The target is a VapC ribonuclease from an archaeon of the TACK group. Its site is a mostly helical surface with adjoining loops, and the binder is a nanobody.

Target sequence: MIVIDASSLVKYLLKEDNWLGVEEWLVKDDVYTLDHAVKEILNALWKATALLKVLPVEVALEKRRLLLEMVNNNVVTLKSQDEVIDDAFLMALKHGVTVYDALYIAYADKIKASLLTSDERQAEAAEKIGVDVIFIE

Starting nanobody: QVQLQESGGGLVQSGGSLRLSCAASRNILKAFDIGWYRQAPGNQRELVASITNRGITNYVDSVKGRFTISRDIAENTVYLQMNSLNPEDTAVYYCKGILVLGDSEYDYWGKGTQVTVSS

Here is the predicted structure of the unmutated complex.
């Protein structure tokens, strides 16, 4: 079982370096993410399009559609952050990490999954807390 | 991990019926195209019937009107109802799942179930 964060999903959707490593996990394992990841991903697409102007609008809309299809078809299972928000807050206080980083870690710990991330800060937080991390730069 | 397991094969007399099941290990039928294939001794594995992730069915001419593919999304199971069986239908029947994710395609095969139709 894998918990994937927004950073690795964005890497997959935008075909960033090493995106095939993320795809391998998506097809071979049961993959979960939290509901707030959708907002994080859409914001990343918006930034690439509207602020950085490196992604055409039609491509951003295509990637949004792909994300929604992946969720609707259970390629990635979407779970509510409400399942772990209290545990994440306590974990954040105990280990000196942000609540945002602790949410994915708390869910991975709850279901005894590895955390798949492409964000160095997220990976460091997971290692600090003792949750197995799969880091794909 | 995606695993497919067939069941429901066996020995049946000509004119009889069997229902094959293909159980998926997780809730994937909305994402996967599923096909039933068969392989008679000395032959290559051939498509028999398919159902797309949207529920659209397709059949080869030799089974059309006799076989029916269906699915139960809630039970993660695809069925092949085989009616009016004849000895030419004798084969190992395989369930195949196809996942298209982005630009890539992934194939998943079951282990097969034997169907034998006697005269």
């Amino acid at each position: 079982m894998i918990v994937i964060d927004a950073s690795s999903l964005v890497k997959y959707l935008l075909k960033e370096d090493n995106w095939l490593g993320v795809e391998e996990w998506l097809v071979k394992d049961d993959v979960y993410t939290l509901d707030h990841a959708v907002k994080e991903i859409l914001n990343a697409l918006w930034k690439a399009t509207a602020l950085l102007k490196v992604l055409p609008v039609e491509v951003a809309l295509e990637k949004r559609r792909l994300l929604l299809e992946m969720v609707n078809n259970n390629v990635v299972t979407l779970k509510s952050q409400d399942e772990v928000i209290d545990d994440a807050f306590l974990m954040a206080l105990k280990h000196g990490v942000t609540v945002y980083d602790a949410l994915y870690i708390a869910y991975a710990d709850k279901i005894k999954a590895s955390l798949l991330t492409s964000d160095e800060r997220q990976a460091e937080a997971a290692e600090k807390i003792g949750v197995d991390v799969i880091f794909i730069e | 991990q995606v695993q497919l397991q067939e069941s429901g094969g066996g020995l049946v007399q000509s004119g009889g019926s069997l229902r094959l099941s293909c159980a998926a290990s997780r809730n994937i039928l909305k994402a996967f195209d599923i096909g039933w294939y068969r392989q008679a001794p000395g032959n290559q594995r051939e498509l028999v019937a398919s159902i797309t992730n949207r529920g659209i069915t397709n059949y080869v001419d030799s089974v059309k009107g006799r076989f029916t593919i269906s699915r139960d999304i809630a039970e993660n199971t695809v069925y092949l109802q085989m009616n009016s069986l004849n000895p030419e239908d004798t084969a190992v029947y395989y369930c195949k799942g196809i996942l298209v994710l982005g630009d890539s395609e992934y194939d998943y095969w079951g282990k097969g179930t034997q169907v034998t139709v006697s005269s």

Numbering runs sequentially along each chain, not by an antibody scheme. The site takes in target Tyr12 and the stretches around Glu23 to Asp30 and Met70 to Val75, which the nanobody meets through CDR1 and CDR3. Every structure and binding effect here is computed, not measured. Each round modifies the incumbent, the best design so far.

## Round 1: Positions 31 and 104

Ala31→Leu enlarges a CDR1 residue resting on target Asn73, and Ser104→Asn replaces a CDR3 hydrogen-bond partner of target Glu23. Computed binding goes down, so the starting design stays. The variant has no reliable pose, and neither substitution can be singled out.

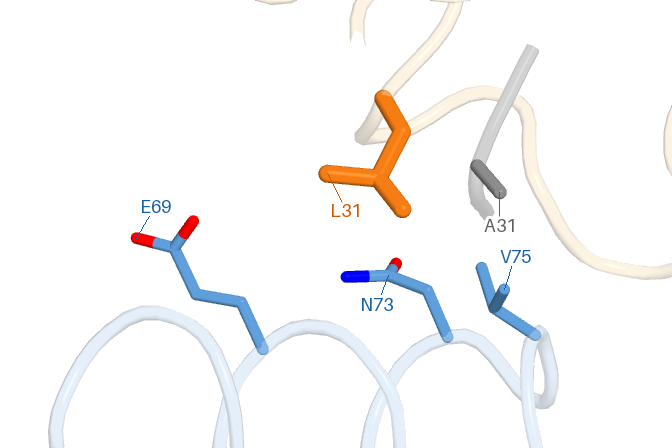
Ala31→Leu, with the old side chain gray, the new one orange, and target Glu69, Asn73 and Val75 blue. In every panel, a dashed line is a polar contact in that particular model; the text follows the consensus of the predictions, so the two can differ.

## Round 2: Positions 30, 104 and 106

Lys30→Arg, Ser104→Arg and Tyr106→His come together. Lys30 lies against target Asn73; the other two hydrogen-bond to target Glu23, with Tyr106 also touching Val27. The set is predicted to be beneficial and becomes the incumbent.

Arg30 adds a hydrogen bond to the target's Asn72 backbone. Arg104 forms a salt bridge with Glu23 and lies along target Trp19 and Leu20, while His106 keeps the tyrosine's packing. Arginine's reach and charge plausibly help, though no substitution is isolated.

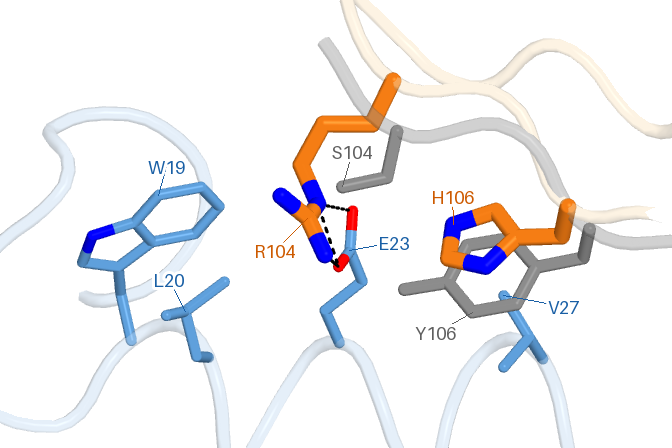
Tyr106→His and Ser104→Arg beside target Trp19, Leu20, Glu23 and Val27.

## Round 3: Position 31

Ala31→His alone replaces the methyl group on target Asn73. The result is a predicted gain, and it is kept. His31 hydrogen-bonds to the target's Val27 backbone and contacts Val75, probably anchoring the loop where alanine cannot reach. Nearby, binder Arg26 gives up contacts with target Asp29 and Asp30 and settles against Lys28.

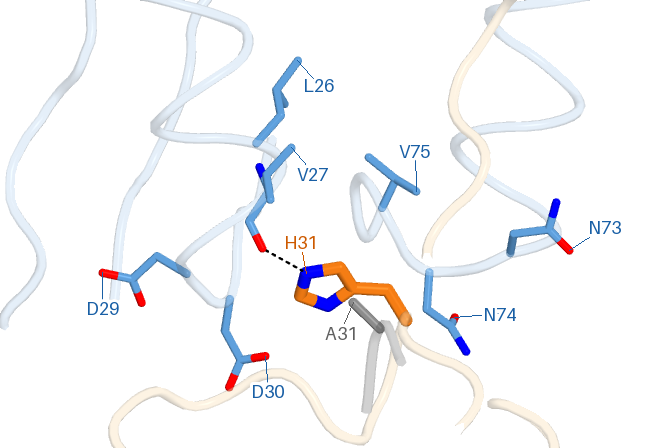
Ala31→His near target Val27, Asn73 and Val75, with the old binder superposed on the new pose.

## Round 4: Positions 26, 32 and 106

Arg26→Tyr removes the positive charge beside target Lys28. Phe32→Ile and His106→Tyr change two residues on target Val27, with His106 by now also hydrogen-bonded to Glu23. Computed binding goes down sharply, and the incumbent stands. No dependable complex emerges to show why.

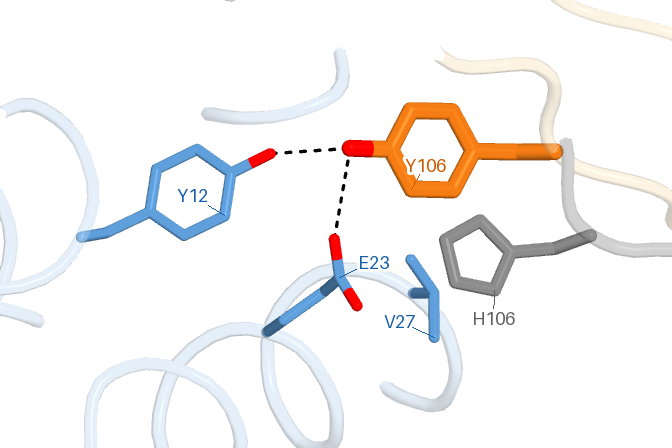
His106→Tyr with target Tyr12, Glu23 and Val27.

## Round 5: Positions 26, 33 and 56

Arg26→Tyr, at target Lys28, now accompanies Asp33→Met and Ile56→Ser, at positions with no persistent target contact. The predicted effect is strongly negative. The binder cannot be placed with confidence, leaving the cause open.

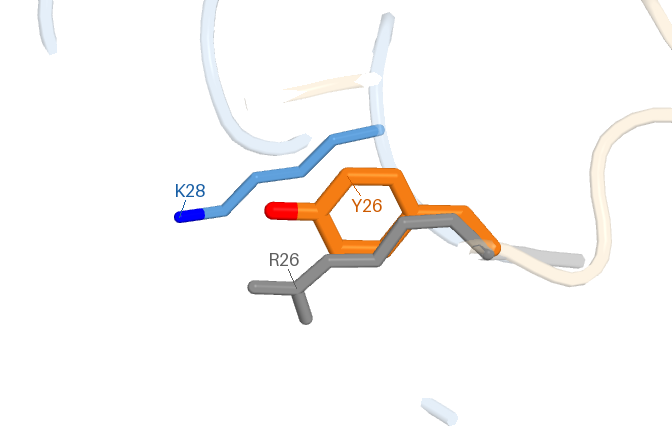
Arg26→Tyr by target Lys28, with the variant superposed on the earlier pose.

## Round 6: Positions 26 and 107

Arg26→Tyr again changes the neighbour of target Lys28, alongside Asp107→Asn, whose aspartate makes no lasting contact. The pair underperforms badly in silico. Tyr26 still rests on Lys28, but binder Arg30 loses a hydrogen bond to target Thr77 and binder Leu101 leaves target Met70. The cost may lie in those indirect changes.

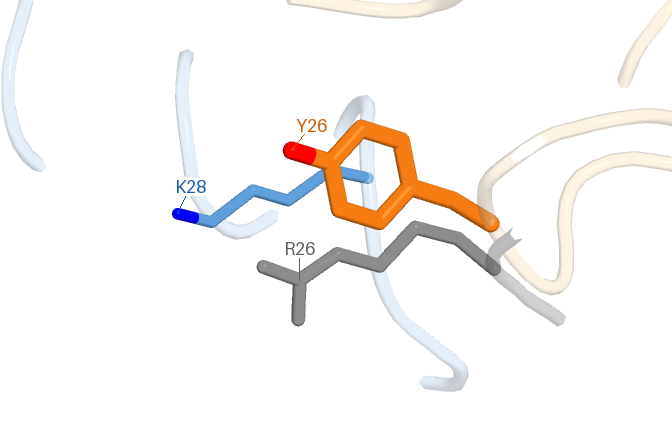
Arg26→Tyr next to target Lys28.

## Round 7: Positions 54 and 103

Arg54→Ser shortens a CDR2 residue hydrogen-bonded to the target's Asn72 backbone, and Asp103→Asn neutralizes one that grazes target Lys15. A large predicted loss follows. There is no trustworthy pose, although serine is presumably too short to preserve that hydrogen bond.

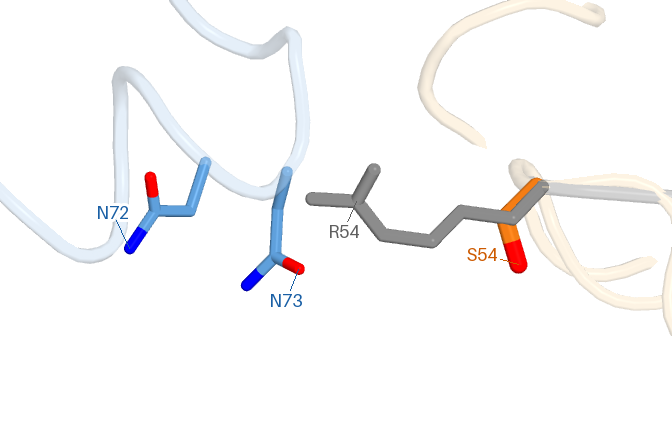
Arg54→Ser near target Asn72 and Asn73, with the variant overlaid on the earlier pose.

## Round 8: Position 26

Arg26→Tyr is now made by itself, replacing the arginine against target Lys28. It is predicted to be strongly deleterious. The tyrosine only brushes Lys28, Asp29 and Asp30, while binder Arg30 loses its salt bridge to Asp30 and its hydrogen bond to target Thr77. In this version of CDR1, relieving a like-charge contact apparently does not pay for disturbing Arg30.

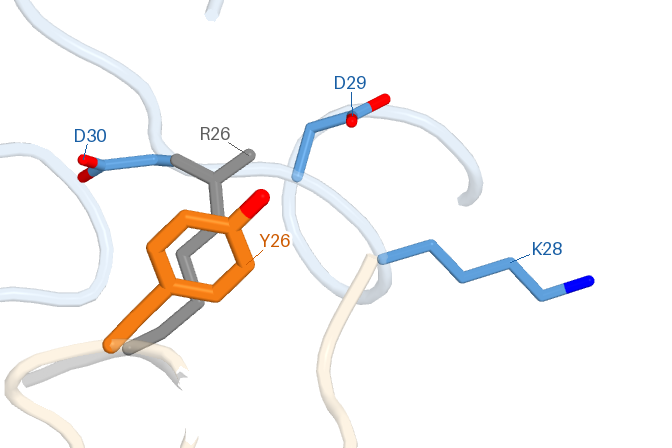
Arg26→Tyr with target Lys28, Asp29 and Asp30, the old binder overlaid on the new pose.

## Round 9: Position 108

Tyr108→Phe takes the hydroxyl off a residue in marginal contact with target Val27. Computed binding falls steeply. Phe108 does pack against Val27, but the pose shifts: binder Val2 and Arg26 leave target Lys28, and Arg26 pairs with Asp30. Contacts are both gained and lost, and they do not explain so large a drop.

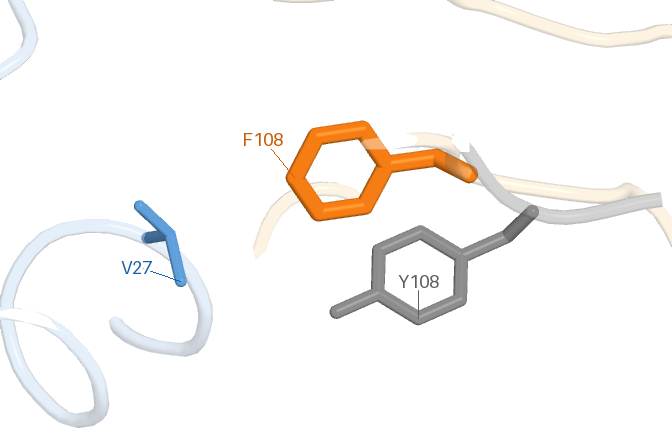
Tyr108→Phe beside target Val27.

## Round 10: Position 32

Phe32→Ile alone swaps the ring lying on target Val27 for a smaller, branched side chain. The predicted loss is large, and the round 3 design remains the incumbent. No pose is well defined; the loop, with its present neighbours, may depend on that ring for support.

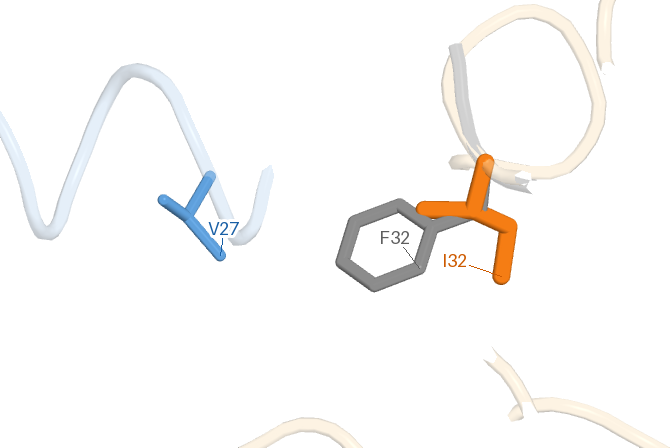
Phe32→Ile near target Val27, with the variant placed on the earlier pose.

## Round 11: Positions 26, 31 and 32

Arg26→Tyr, His31→Phe and Phe32→Ile are combined. On the target, Arg26 touches Lys28, His31 engages Val75 and the Val27 backbone, and Phe32 rests on Val27. The variant outperforms the incumbent in silico and replaces it.

The pose shifts. Tyr26 hydrogen-bonds to the Val27 backbone and lies across target Lys28, Asp29 and Asp30. Binder Asn27 gains a backbone hydrogen bond to Asp30, Leu29 meets target Asn74, and Arg30 reaches the backbone of target Leu26 while losing its Asp30 salt bridge and Thr77 bond. Phe31 has no stable contact, and Ile32 only skims target Asn73.

Two substitutions that each carry a large predicted loss alone thus belong to a favourable set. The likely explanation is a joint reseating of CDR1, though Phe31 is never tested separately.

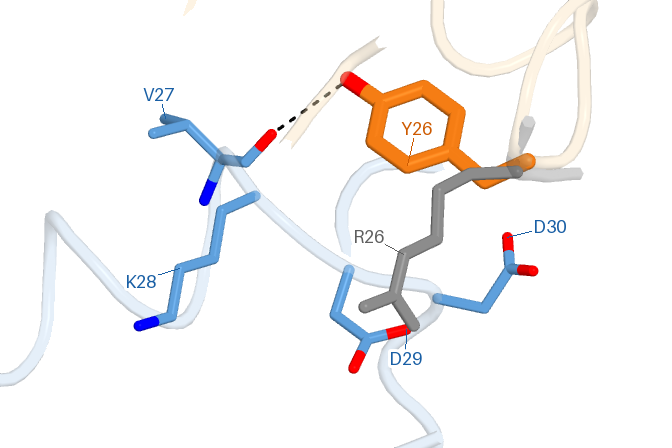
Arg26→Tyr along target Val27 to Asp30, with the old binder superposed on the new pose.

## Round 12: Positions 101 and 108

Leu101→Phe enlarges the residue nestled among target Tyr12, Leu26, Met70 and Val75, and Tyr108→Arg alters a faint contact with Val27. The predicted effect is heavily negative. Phe101 trades Met70 for Glu23 and Val27, while Arg108 stays peripheral. Binder Val2 and Arg30 each lose a packing contact, suggesting that the ring may be too bulky, though the new charge could also contribute.

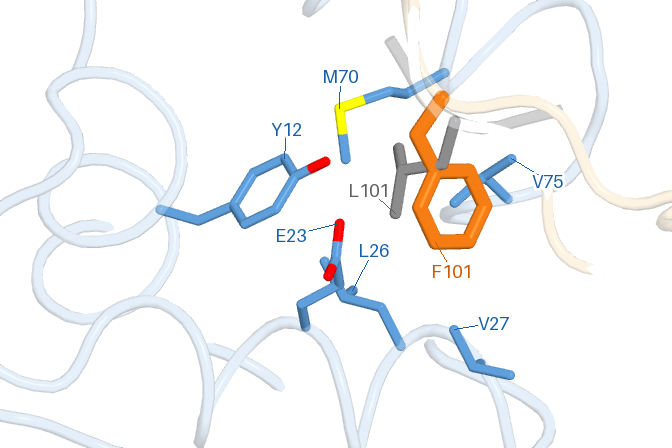
Leu101→Phe among target Tyr12, Glu23, Leu26, Val27, Met70 and Val75.

## Round 13: Positions 29, 30 and 101

The substitutions are Leu29→Val, Arg30→Gln and Leu101→Val. Leu29 holds target Asn74, Arg30 hydrogen-bonds to the backbones of target Leu26, Asp29, Asn74 and Val75, and Leu101 covers the hydrophobic patch. Computed binding drops a long way, with no credible pose. Glutamine probably cannot reproduce arginine's network, and the valines may fall short of their partners.

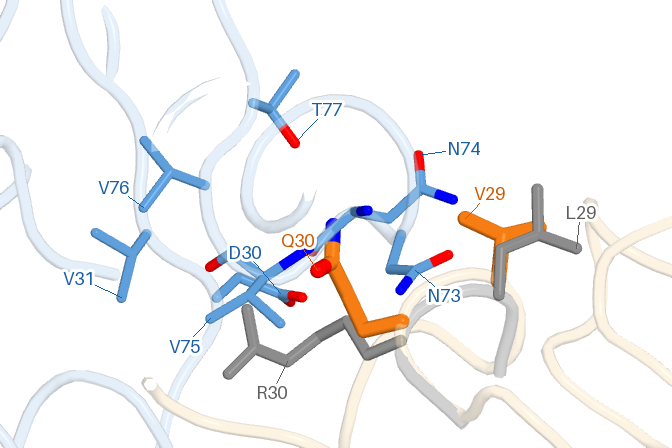
Arg30→Gln and Leu29→Val near target Asp30, Asn74 and Val75, with the variant set on the earlier pose.

## Round 14: Positions 29 and 54

Leu29→Asn makes the residue on target Asn74 polar, and Arg54→Glu reverses a charge in glancing contact with target Asn72. The pair is predicted to be deleterious. Asn29 keeps both the packing and the backbone hydrogen bond, while Glu54 makes no sustained contact. An extra acid may suit this acidic target poorly, but the contacts say little.

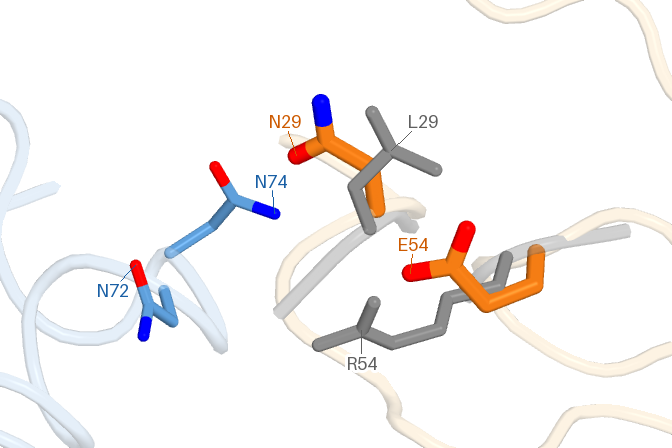
Leu29→Asn and Arg54→Glu with target Asn72 and Asn74.

## Round 15: Positions 26, 29 and 104

Tyr26→Leu, Leu29→Val and Arg104→Asn change the partners of target Val27 to Asp30, Asn74 and Glu23, respectively. The variant underperforms by a wide margin in silico. Positions 26 and 29 retain some packing but lose their hydrogen bonds, and Asn104 offers Glu23 a hydrogen bond in place of a salt bridge. Weakening three polar anchors together probably accounts for the result.

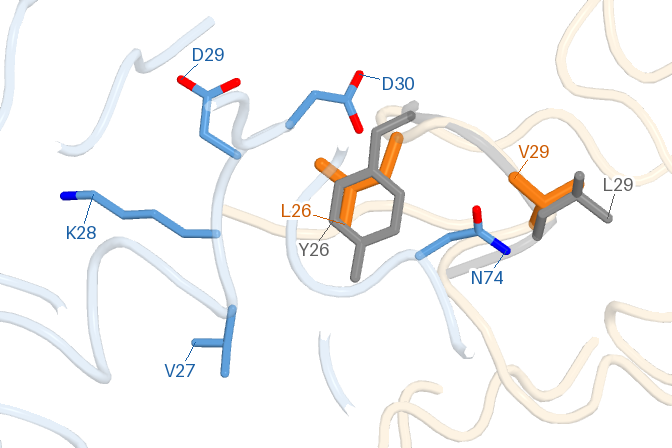
Tyr26→Leu and Leu29→Val with target Val27 to Asp30 and Asn74.

## Round 16: Positions 106 and 107

His106→Tyr changes a residue now touching only target Val27, and Asp107→Asn one with no regular partner. Computed binding goes up, and both are carried forward. Tyr106 stays on Val27 and adds a hydrogen bond to target Glu23, while binder Ile32 settles onto target Asn73.

The hydroxyl's reach may suit this pose. Asn107 still makes no steady contact, but removing its negative charge could help too. Both substitutions appeared earlier in rejected sets, which evidently did not rule them out.

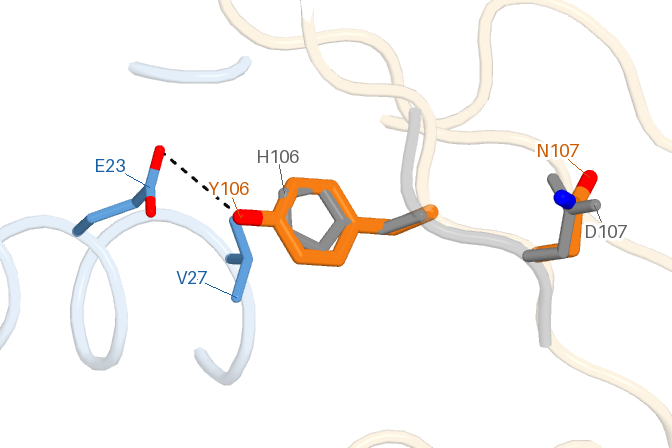
His106→Tyr and Asp107→Asn with target Glu23 and Val27.

## Round 17: Positions 26, 27 and 29

Tyr26→Asp, Asn27→Asp and Leu29→Ile alter the ring spanning target Val27 to Asp30 and the residues whose backbones bond to Asp30 and Asn74. The outcome is a large predicted loss, without a reliable pose. Two new carboxylates near target Asp29 and Asp30 would plausibly be repelled, besides sacrificing the ring's packing.

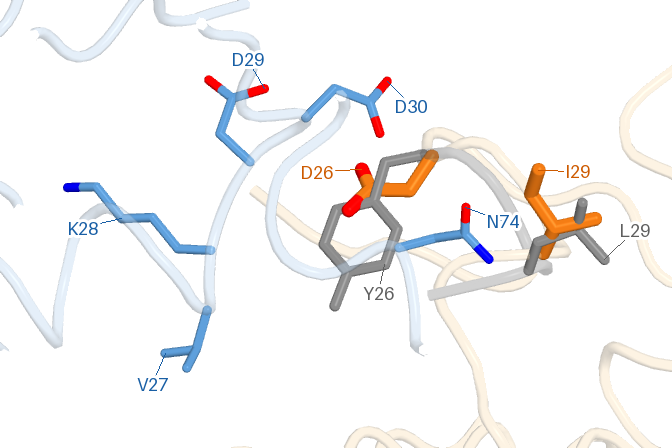
Tyr26→Asp and Leu29→Ile beside target Val27 to Asp30 and Asn74.

## What the target wants

The best design is the round 16 incumbent, whose predicted binding is far better than the start's and whose interface is confidently modelled. It carries Arg26→Tyr, Lys30→Arg, Ala31→Phe, Phe32→Ile, Ser104→Arg and Asp107→Asn.

Final nanobody: QVQLQESGGGLVQSGGSLRLSCAASYNILRFIDIGWYRQAPGNQRELVASITNRGITNYVDSVKGRFTISRDIAENTVYLQMNSLNPEDTAVYYCKGILVLGDREYNYWGKGTQVTVSS

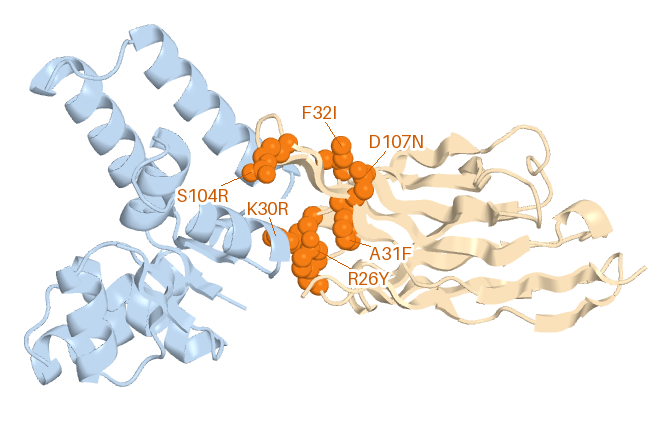
The final complex, with the target pale blue, the binder pale orange and side chains that differ from the start as orange spheres.

In CDR1, the predictions favor side chains that both pack and hydrogen-bond to the target's backbone: arginine at 30, bridging the two stretches of the site, and tyrosine at 26, provided Phe31 and Ile32 accompany it. Leu29 adds a hold on target Asn74. In CDR3, they favor leucines at 99 and 101 on the hydrophobic surface, with Arg104 and Tyr106 converging on target Glu23.

They disfavor acids facing target Asp29 and Asp30, and sets that shorten Arg30 or Arg104 or resize Leu101, although that evidence comes from combined substitutions. Tyr108 is best left alone despite its slight contact. Above all, they favor treating CDR1 as a unit, since a residue's predicted value there depends on its neighbours.